The target is a nitroreductase family deazaflavin-dependent oxidoreductase from Chloroflexota.

Target sequence: MWYNPFLSMILHSPLHSLLSGNLLALTYTGRKSGRTYTTPVNYVRDGDHLWATSYRTRTWWRNLCGGVPVSLQLQGRRVQATGQVLEDEVAVAEALSAYLSQVPGWAKYFKVGLKANGQPDHNDLARAAKERVMIQFRLR

Starting nanobody (VHH), numbered sequentially along the chain: QVQLQESGGGLVQPGGSLRLSCAASGDTYSLNIVGWYRQSPGKQRELVATILSIGSPYHVYSVKGRFTISRENAKNAWYLQMNSLKPEDTGVYYCHAPNFTGESSWGQGTQVTVSS

A model of the two together, with the target as the first chain:
Amino acid sequence: MWYNPFLSMILHSPLHSLLSGNLLALTYTGRKSGRTYTTPVNYVRDGDHLWATSYRTRTWWRNLCGGVPVSLQLQGRRVQATGQVLEDEVAVAEALSAYLSQVPGWAKYFKVGLKANGQPDHNDLARAAKERVMIQFRLR
Amino acid sequence: QVQLQESGGGLVQPGGSLRLSCAASGDTYSLNIVGWYRQSPGKQRELVATILSIGSPYHVYSVKGRFTISRENAKNAWYLQMNSLKPEDTGVYYCHAPNFTGESSWGQGTQVTVSS
């Protein structure tokens, strides 16, 4: 259902470098169904960790709670990782601030303004954190 | 769950310096981003600074240039060097760390008082 075969095909092909700078394909196991699903996810890199975000109303991230093994198609390679979720609003706001600091041009899509110094607005981050979770992938 | 303990607060004159320390124990695998917050009298707790595990700091505008956050990953500790202190910096300072299960962890707080 959440699978995009066109995007997944590009990420597994020689064209991955044009799209995969900030996009990966996440393969995870559904907690209720036991089936595997693949979905595209935007990310930023933080050392040997990757960060992604989702609205709290989506269901896919709930399958990653508690430290769950996942497979990522990342920059032309399949890698194994552990997915974990931050739900606490303060922790989410902190991680989202770091996320948007690496991709400030995306701030408008989160309804987060940038201050004159280019930093994400703290009140906007707090508001966004009420609506979102942050997902961390620790690469194997 | 991560447990946190602050230290290093105290009474200091305007223009003075203090160094706050936070020590983390317990399940410390979630310390990829950590921070310092403060609560001034009559106000809500507010962000002061955060730092990523890779050492990239963020400071709010009101303390930029005066405060420096740093961390020692091997010790599960992070610090706030506070220079050129002003009376408006007075408050209780809390360290903060995320948990991947349940609510974030907070220390009990350390008082910083800047006055003549």
């Amino acid at each position: 259902m959440w699978y995009n075969p066109f995007l997944s095909m590009i990420l597994h092909s020689p064209l991955h470098s044009l799209l995969s700078g900030n996009l990966l394909a996440l393969t995870y196991t559904g907690r209720k169904s036991g089936r595997t699903y693949t979905t595209p996810v935007n990310y930023v890199r933080d050392g040997d960790h990757l960060w992604a975000t989702s609205y709290r109303t989506r269901t896919w991230w709930r399958n990653l709670c508690g430290g769950v093994p996942v497979s990522l198609q990342l920059q032309g390679r399949r890698v194994q990782a552990t997915g974990q979720v931050l739900e606490d609003e303060v922790a989410v706001a902190e991680a989202l601030s770091a996320y948007l600091s690496q991709v400030p041009g995306w701030a408008k899509y989160f309804k987060v303004g940038l201050k004159a110094n280019g930093q994400p607005d703290h009140n906007d981050l707090a508001r966004a954190a009420k609506e979102r979770v942050m997902i961390q992938f620790r690469l194997r | 769950q991560v447990q946190l303990q602050e230290s290093g607060g105290g009474l200091v004159q305007p223009g003075g310096s203090l160094r706050l320390s936070c020590a983390a124990s317990g399940d410390t695998y979630s310390l990829n981003i950590v921070g310092w917050y403060r609560q001034s009298p009559g106000k809500q707790r507010e962000l002061v600074a955060t730092i990523l595990s890779i050492g990239s700091p963020y400071h709010v505008y009101s303390v930029k240039g005066r405060f420096t956050i740093s961390r020692e990953n091997a010790k599960n500790a992070w610090y706030l060097q506070m220079n050129s202190l002003k009376p408006e910096d007075t408050g209780v300072y809390y360290c903060h760390a995320p948990n991947f299960t349940g609510e974030s962890s907070w220390g009990q707080g350390t008082q910083v008082t800047v006055s003549s």

All structures and outcomes here are computed rather than measured, so each statement about binding is a prediction drawn from a modelled interface.

The first mutant changes the nanobody's Tyr58 to Asp and Gly102 to Arg, and it comes out far behind the starting sequence in the prediction. In the parent, Tyr58 of CDR2 rests against the target's Gln119, while Gly102 of CDR3 only grazes the target's Asp88. The mutant has no reliably modelled position on the target. Trading an aromatic ring for a short carboxylate may remove useful packing, but the two changes cannot be judged separately.

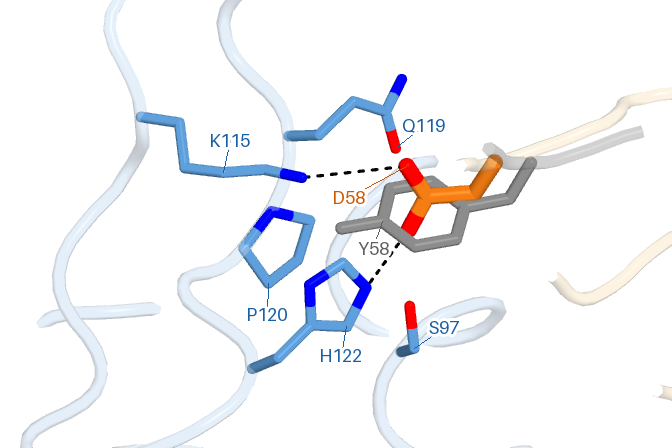
Tyr58 to Asp is shown with the old side chain in gray, the new one in orange, and target residues including Lys115, Gln119 and His122 in blue. The close-ups each come from a single predicted structure, whose polar contacts are dashed; the text goes by what most predictions agree on, which may be fewer bonds.

Changing Ile33 to Val and Ser104 to Ala is predicted to be strongly deleterious. Ile33 of CDR1 lies against the target's Glu94, and Ser104 of CDR3 hydrogen-bonds to the target's Asp88. Valine is shorter by a carbon and alanine lacks the hydroxyl, so either could loosen a contact, although the mutant's placement is too uncertain to tell.

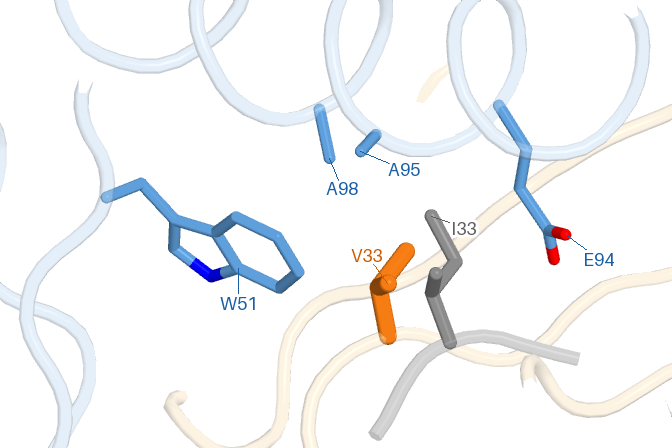
Ile33 to Val is shown near target residues Trp51, Glu94, Ala95 and Ala98.

With Tyr58 to Arg and Phe100 to Val, the nanobody is expected to be a much weaker binder. The ring of Phe100 in CDR3 normally covers the target's Gln84, Leu86 and Gln136, a span that valine would struggle to match. This mutant gives up two aromatic contacts at once and yields no dependable binding pose.

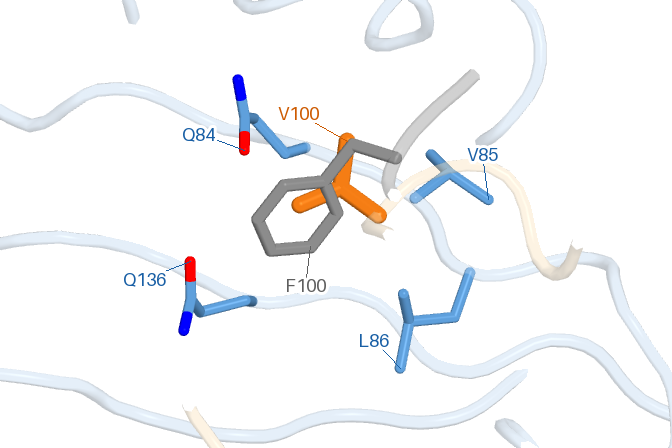
Phe100 to Val is overlaid on the parent's pose, beside target residues Gln84, Leu86 and Gln136.

The mutant carrying Ile33 to Lys and Phe100 to Asn also falls far behind in the prediction. Lysine might seem a natural partner for the target's Glu94, but no trustworthy complex emerges to support that pairing. Both changes replace hydrophobic side chains with polar ones, which suggests that at least one of these positions needs nonpolar packing.

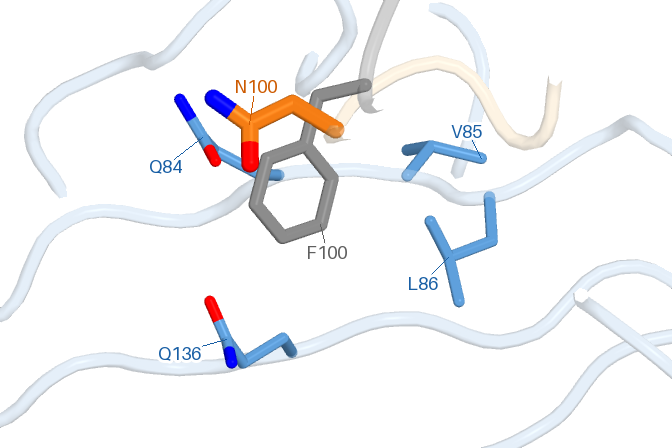
Phe100 to Asn is overlaid on the parent's pose, with target residues Gln84, Leu86 and Gln136.

Ile54 to Gly together with Ser56 to Leu, both in CDR2, comes out far ahead in the prediction and gives the new parent sequence. Previously, Ile54 only brushes the target's Asp46 and Gly47, and Ser56 has no lasting contact. Now both positions hydrogen-bond to Asp46 through their backbones, and Leu56 packs against the target's Asp46, Ala98 and Gln102.

The nanobody also shifts. Its Ile33 and Leu52 gain contact with the target's Trp51, while its Asn32 lets go of the target's Trp51 and Gln136. A plausible reading is that flexible glycine lets the loop approach Asp46 while leucine supplies packing surface, though neither change is tested alone.

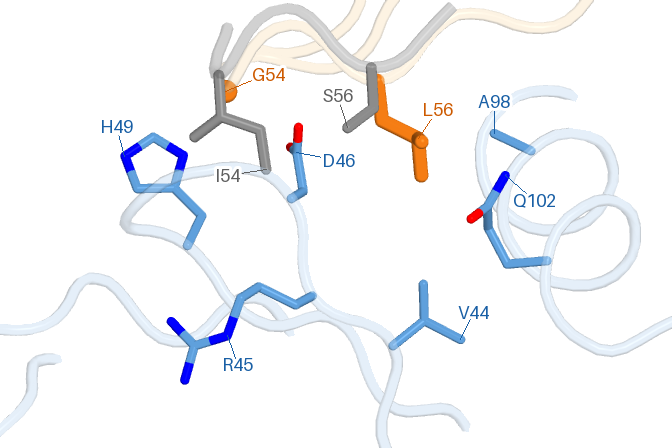
Ile54 to Gly and Ser56 to Leu are shown near target residues Asp46, Ala98 and Gln102, with the earlier binder overlaid on the mutant's pose.

Combining Leu52 to Ser with Tyr58 to Arg is predicted to be highly deleterious. In the parent, Leu52 of CDR2 sits among the target's Asp46, Trp51, Ala95 and Ala98, and Tyr58 lies along the target helix at Ser97, Ala98 and Ser101. The mutant cannot be placed with confidence. Serine probably underfills a largely nonpolar site, but Arg58, present in an earlier unfavorable pair, could also be responsible.

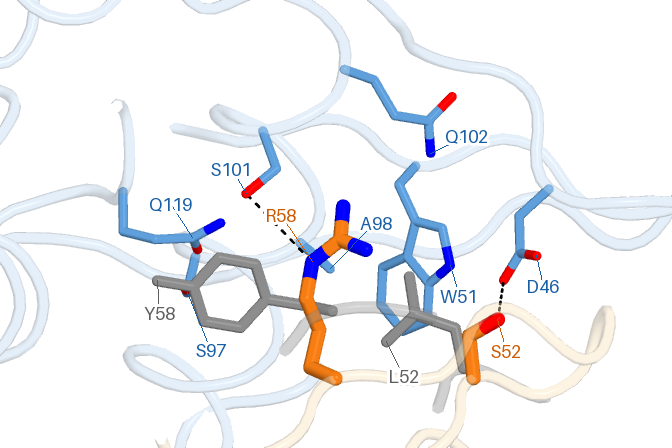
Leu52 to Ser and Tyr58 to Arg are shown with target residues including Asp46, Trp51, Ser97 and Ala98.

Tyr58 to Glu with Pro98 to Gln is expected to make a far weaker binder. Tyr58's helix contacts disappear, as does the packing of CDR3's Pro98 against the target's Ala91. The nanobody adopts a different pose, with Glu58 meeting the target's Ala25 and Gln73 and forming a salt bridge to its Arg78. A new salt bridge is poor evidence of progress when the original contacts are lost.

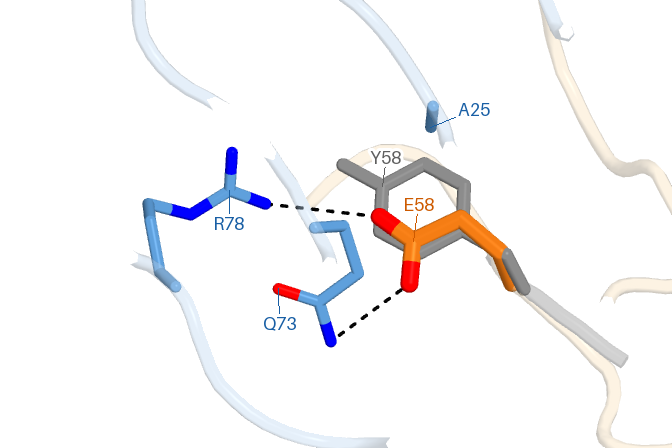
Tyr58 to Glu is shown near target residues Ala25, Gln73 and Arg78, with the parent overlaid on the mutant's pose.

The pair Pro57 to Thr and Glu103 to Arg is predicted to be beneficial, and both changes enter the parent sequence. Position 57 in CDR2 only skims the target helix before and after, and position 103 in CDR3 has no stable partner in either form. Direct contacts do not explain the gain. Altered loop flexibility or overall charge might contribute.

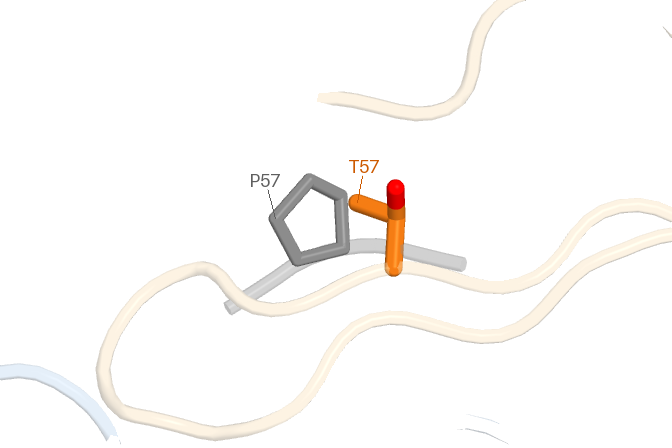
Pro57 to Thr is shown with no target residue close enough to be drawn.

Changing Ile33 to Leu and Tyr58 to Phe is predicted to be roughly neutral, so the parent sequence stays. Leu33 keeps contact with the target's Glu94 and Ala95 but loses Trp51. In this parent, Tyr58 hydrogen-bonds to the target backbone at Pro120 and His122. Phenylalanine lacks those bonds and instead lies against the target's Ser97, Ala98, Ser101 and Gln119. The ring may therefore matter more than its hydroxyl.

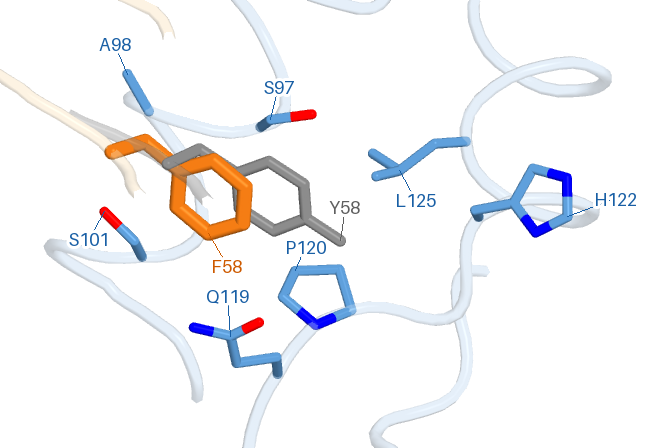
Tyr58 to Phe is shown among target residues including Ser97, Gln119, Pro120 and His122.

A mutant with Leu31 to Ile and Pro98 to Val is expected to be a stronger binder, and it becomes the parent sequence. Position 31 in CDR1 loses a faint contact with the target's Arg138, while Val98 rests on the target's Ala91 as proline does. Elsewhere, the binder's Leu52 regains contact with the target's Asp46, and Phe100 moves its packing from the target's Gln84 to His49 and Arg138. The benefit may thus be indirect, arising from how the loops settle.

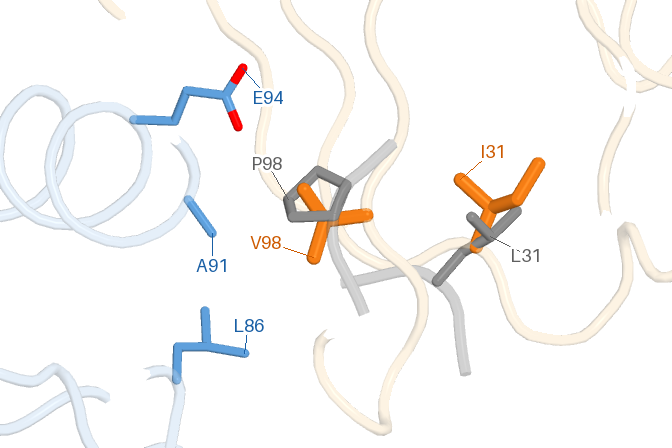
Leu31 to Ile and Pro98 to Val are shown with target residues Leu86, Ala91 and Glu94.

Val98 to Arg plus Thr101 to Ile comes out far behind in the prediction. Arg98 still meets the target's Ala91, adds Leu86 and forms a salt bridge with Asp88, while position 101 stays at the fringe near the target's Gln84. However, the binder's Leu52, His96 and Phe100 lose their packing against the target's Asp46, Val90 and His49, respectively. Accommodating the long arginine may cost more across the interface than the salt bridge returns.

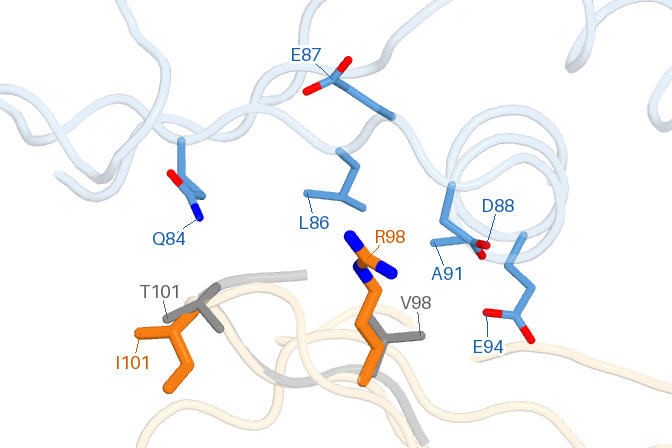
Val98 to Arg and Thr101 to Ile are shown near target residues including Gln84, Leu86, Asp88 and Ala91.

Gly54 to His with Gly102 to Ile is predicted to be deleterious. His54 keeps the backbone bond to the target's Asp46, packs against that region and adds hydrogen bonds to the target's Asp48 and His49. Position 102 remains marginal, grazing the target's Val85 in place of Leu86. Again, Leu52 parts from the target's Asp46 and Phe100 from its His49. The added contacts do not account for the result, and one or both loops may need the freedom that glycine gives.

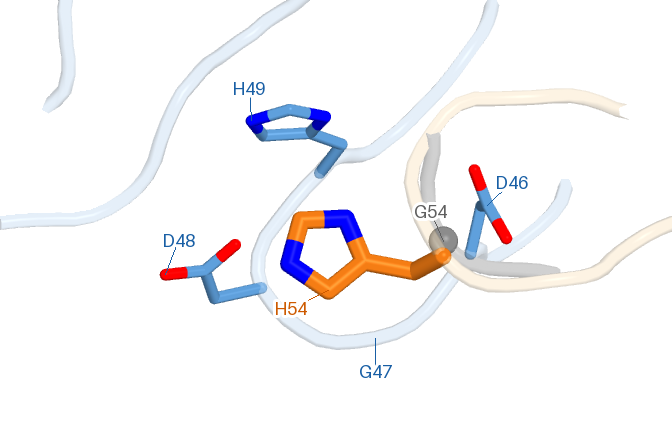
Gly54 to His is shown beside target residues Asp46, Gly47, Asp48 and His49.

After the changes Asn32 to His and Tyr58 to Thr, a much weaker binder is expected. His32 in CDR1 preserves the hydrogen bond to the target's Gln136. Thr58 bonds to the target's Ser101 and Gln119 but no longer reaches Pro120, His122 or Leu125. The binder's neighboring His59 and Val60 also lose contacts in that region, so removal of the ring is the likelier cause.

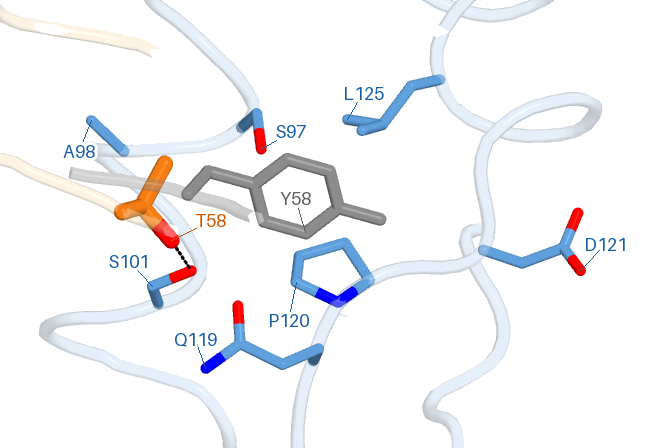
Tyr58 to Thr is shown with target residues including Ser97, Ser101, Gln119 and Leu125.

Asn32 to Ile with Thr101 to Ser comes out about level in the prediction and is not carried forward. Ile32 exchanges the hydrogen bond to the target's Gln136 for packing against that residue and Leu86. Ser101, like threonine, hardly meets the target's Gln84. Position 32 appears able to use either polar or nonpolar contact.

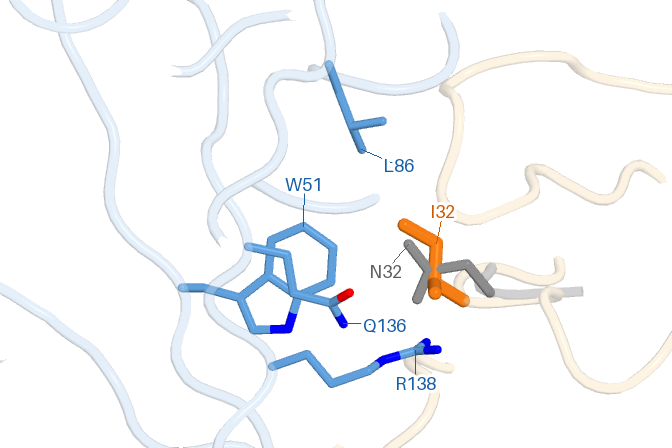
Asn32 to Ile is shown near target residues Trp51, Leu86, Gln136 and Arg138.

The combination of Thr50 to Tyr and Phe100 to Ser is predicted to be strongly deleterious. Thr50 of CDR2 packs against the target's Glu94, which the bulkier tyrosine only brushes. Ser100 gives up phenylalanine's packing against the target's His49, Gln136 and Arg138, along with the backbone bond to Gln84. The binder's Tyr58 loses part of its hold as well. Too much bulk at 50, too little at 100, or both could explain this.

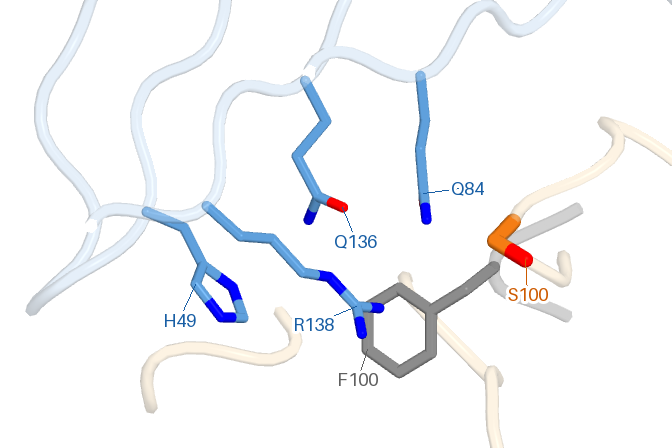
Phe100 to Ser is shown with target residues His49, Gln84, Gln136 and Arg138.

The best design overall carries Leu31 to Ile, Ile54 to Gly, Ser56 to Leu, Pro57 to Thr, Pro98 to Val and Glu103 to Arg. It is expected to be a far stronger binder than the starting nanobody, and its interface is modelled with confidence.

Final sequence: QVQLQESGGGLVQPGGSLRLSCAASGDTYSINIVGWYRQSPGKQRELVATILSGGLTYHVYSVKGRFTISRENAKNAWYLQMNSLKPEDTGVYYCHAVNFTGRSSWGQGTQVTVSS

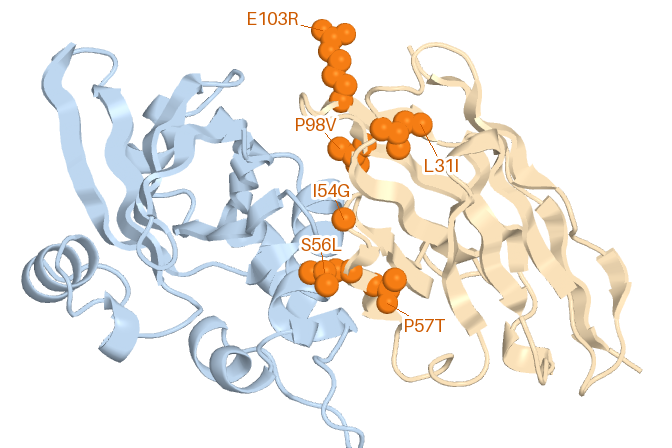
The whole final complex is shown with the target in pale blue, the binder in pale orange and the side chains that differ from the start as orange spheres.

Against this target, the predictions favor a CDR2 loop that presents its backbone to the target's Asp46, with glycines at binder positions 54 and 55 and leucines at 52 and 56 for packing. At the target helix, they favor keeping the binder's Tyr37 and His96 as hydrogen-bond partners for Glu94, with a compact Thr50 and an aliphatic Ile or Leu at 33 alongside. A small nonpolar residue such as valine at binder position 98 suits the target's Ala91.

The predictions also favor two aromatic anchors on the binder. Tyr58, for which Phe appears tolerable, lies between the target's Ser97 and its segment from Gln119 to Leu125. Phe100 covers the target's strands at His49, Gln136 and Arg138. Every mutant that removes either ring comes out far behind, although each also carries a second change. Binder positions 32 and 101 look more permissive.

The changes to avoid, as far as paired mutants can show, are nonaromatic residues at 58 or 100, polar residues at 33, 52 or 98, and added bulk at 50 or 54. A new salt bridge or hydrogen bond brings no predicted gain in these mutants unless the rest of the interface also fits well.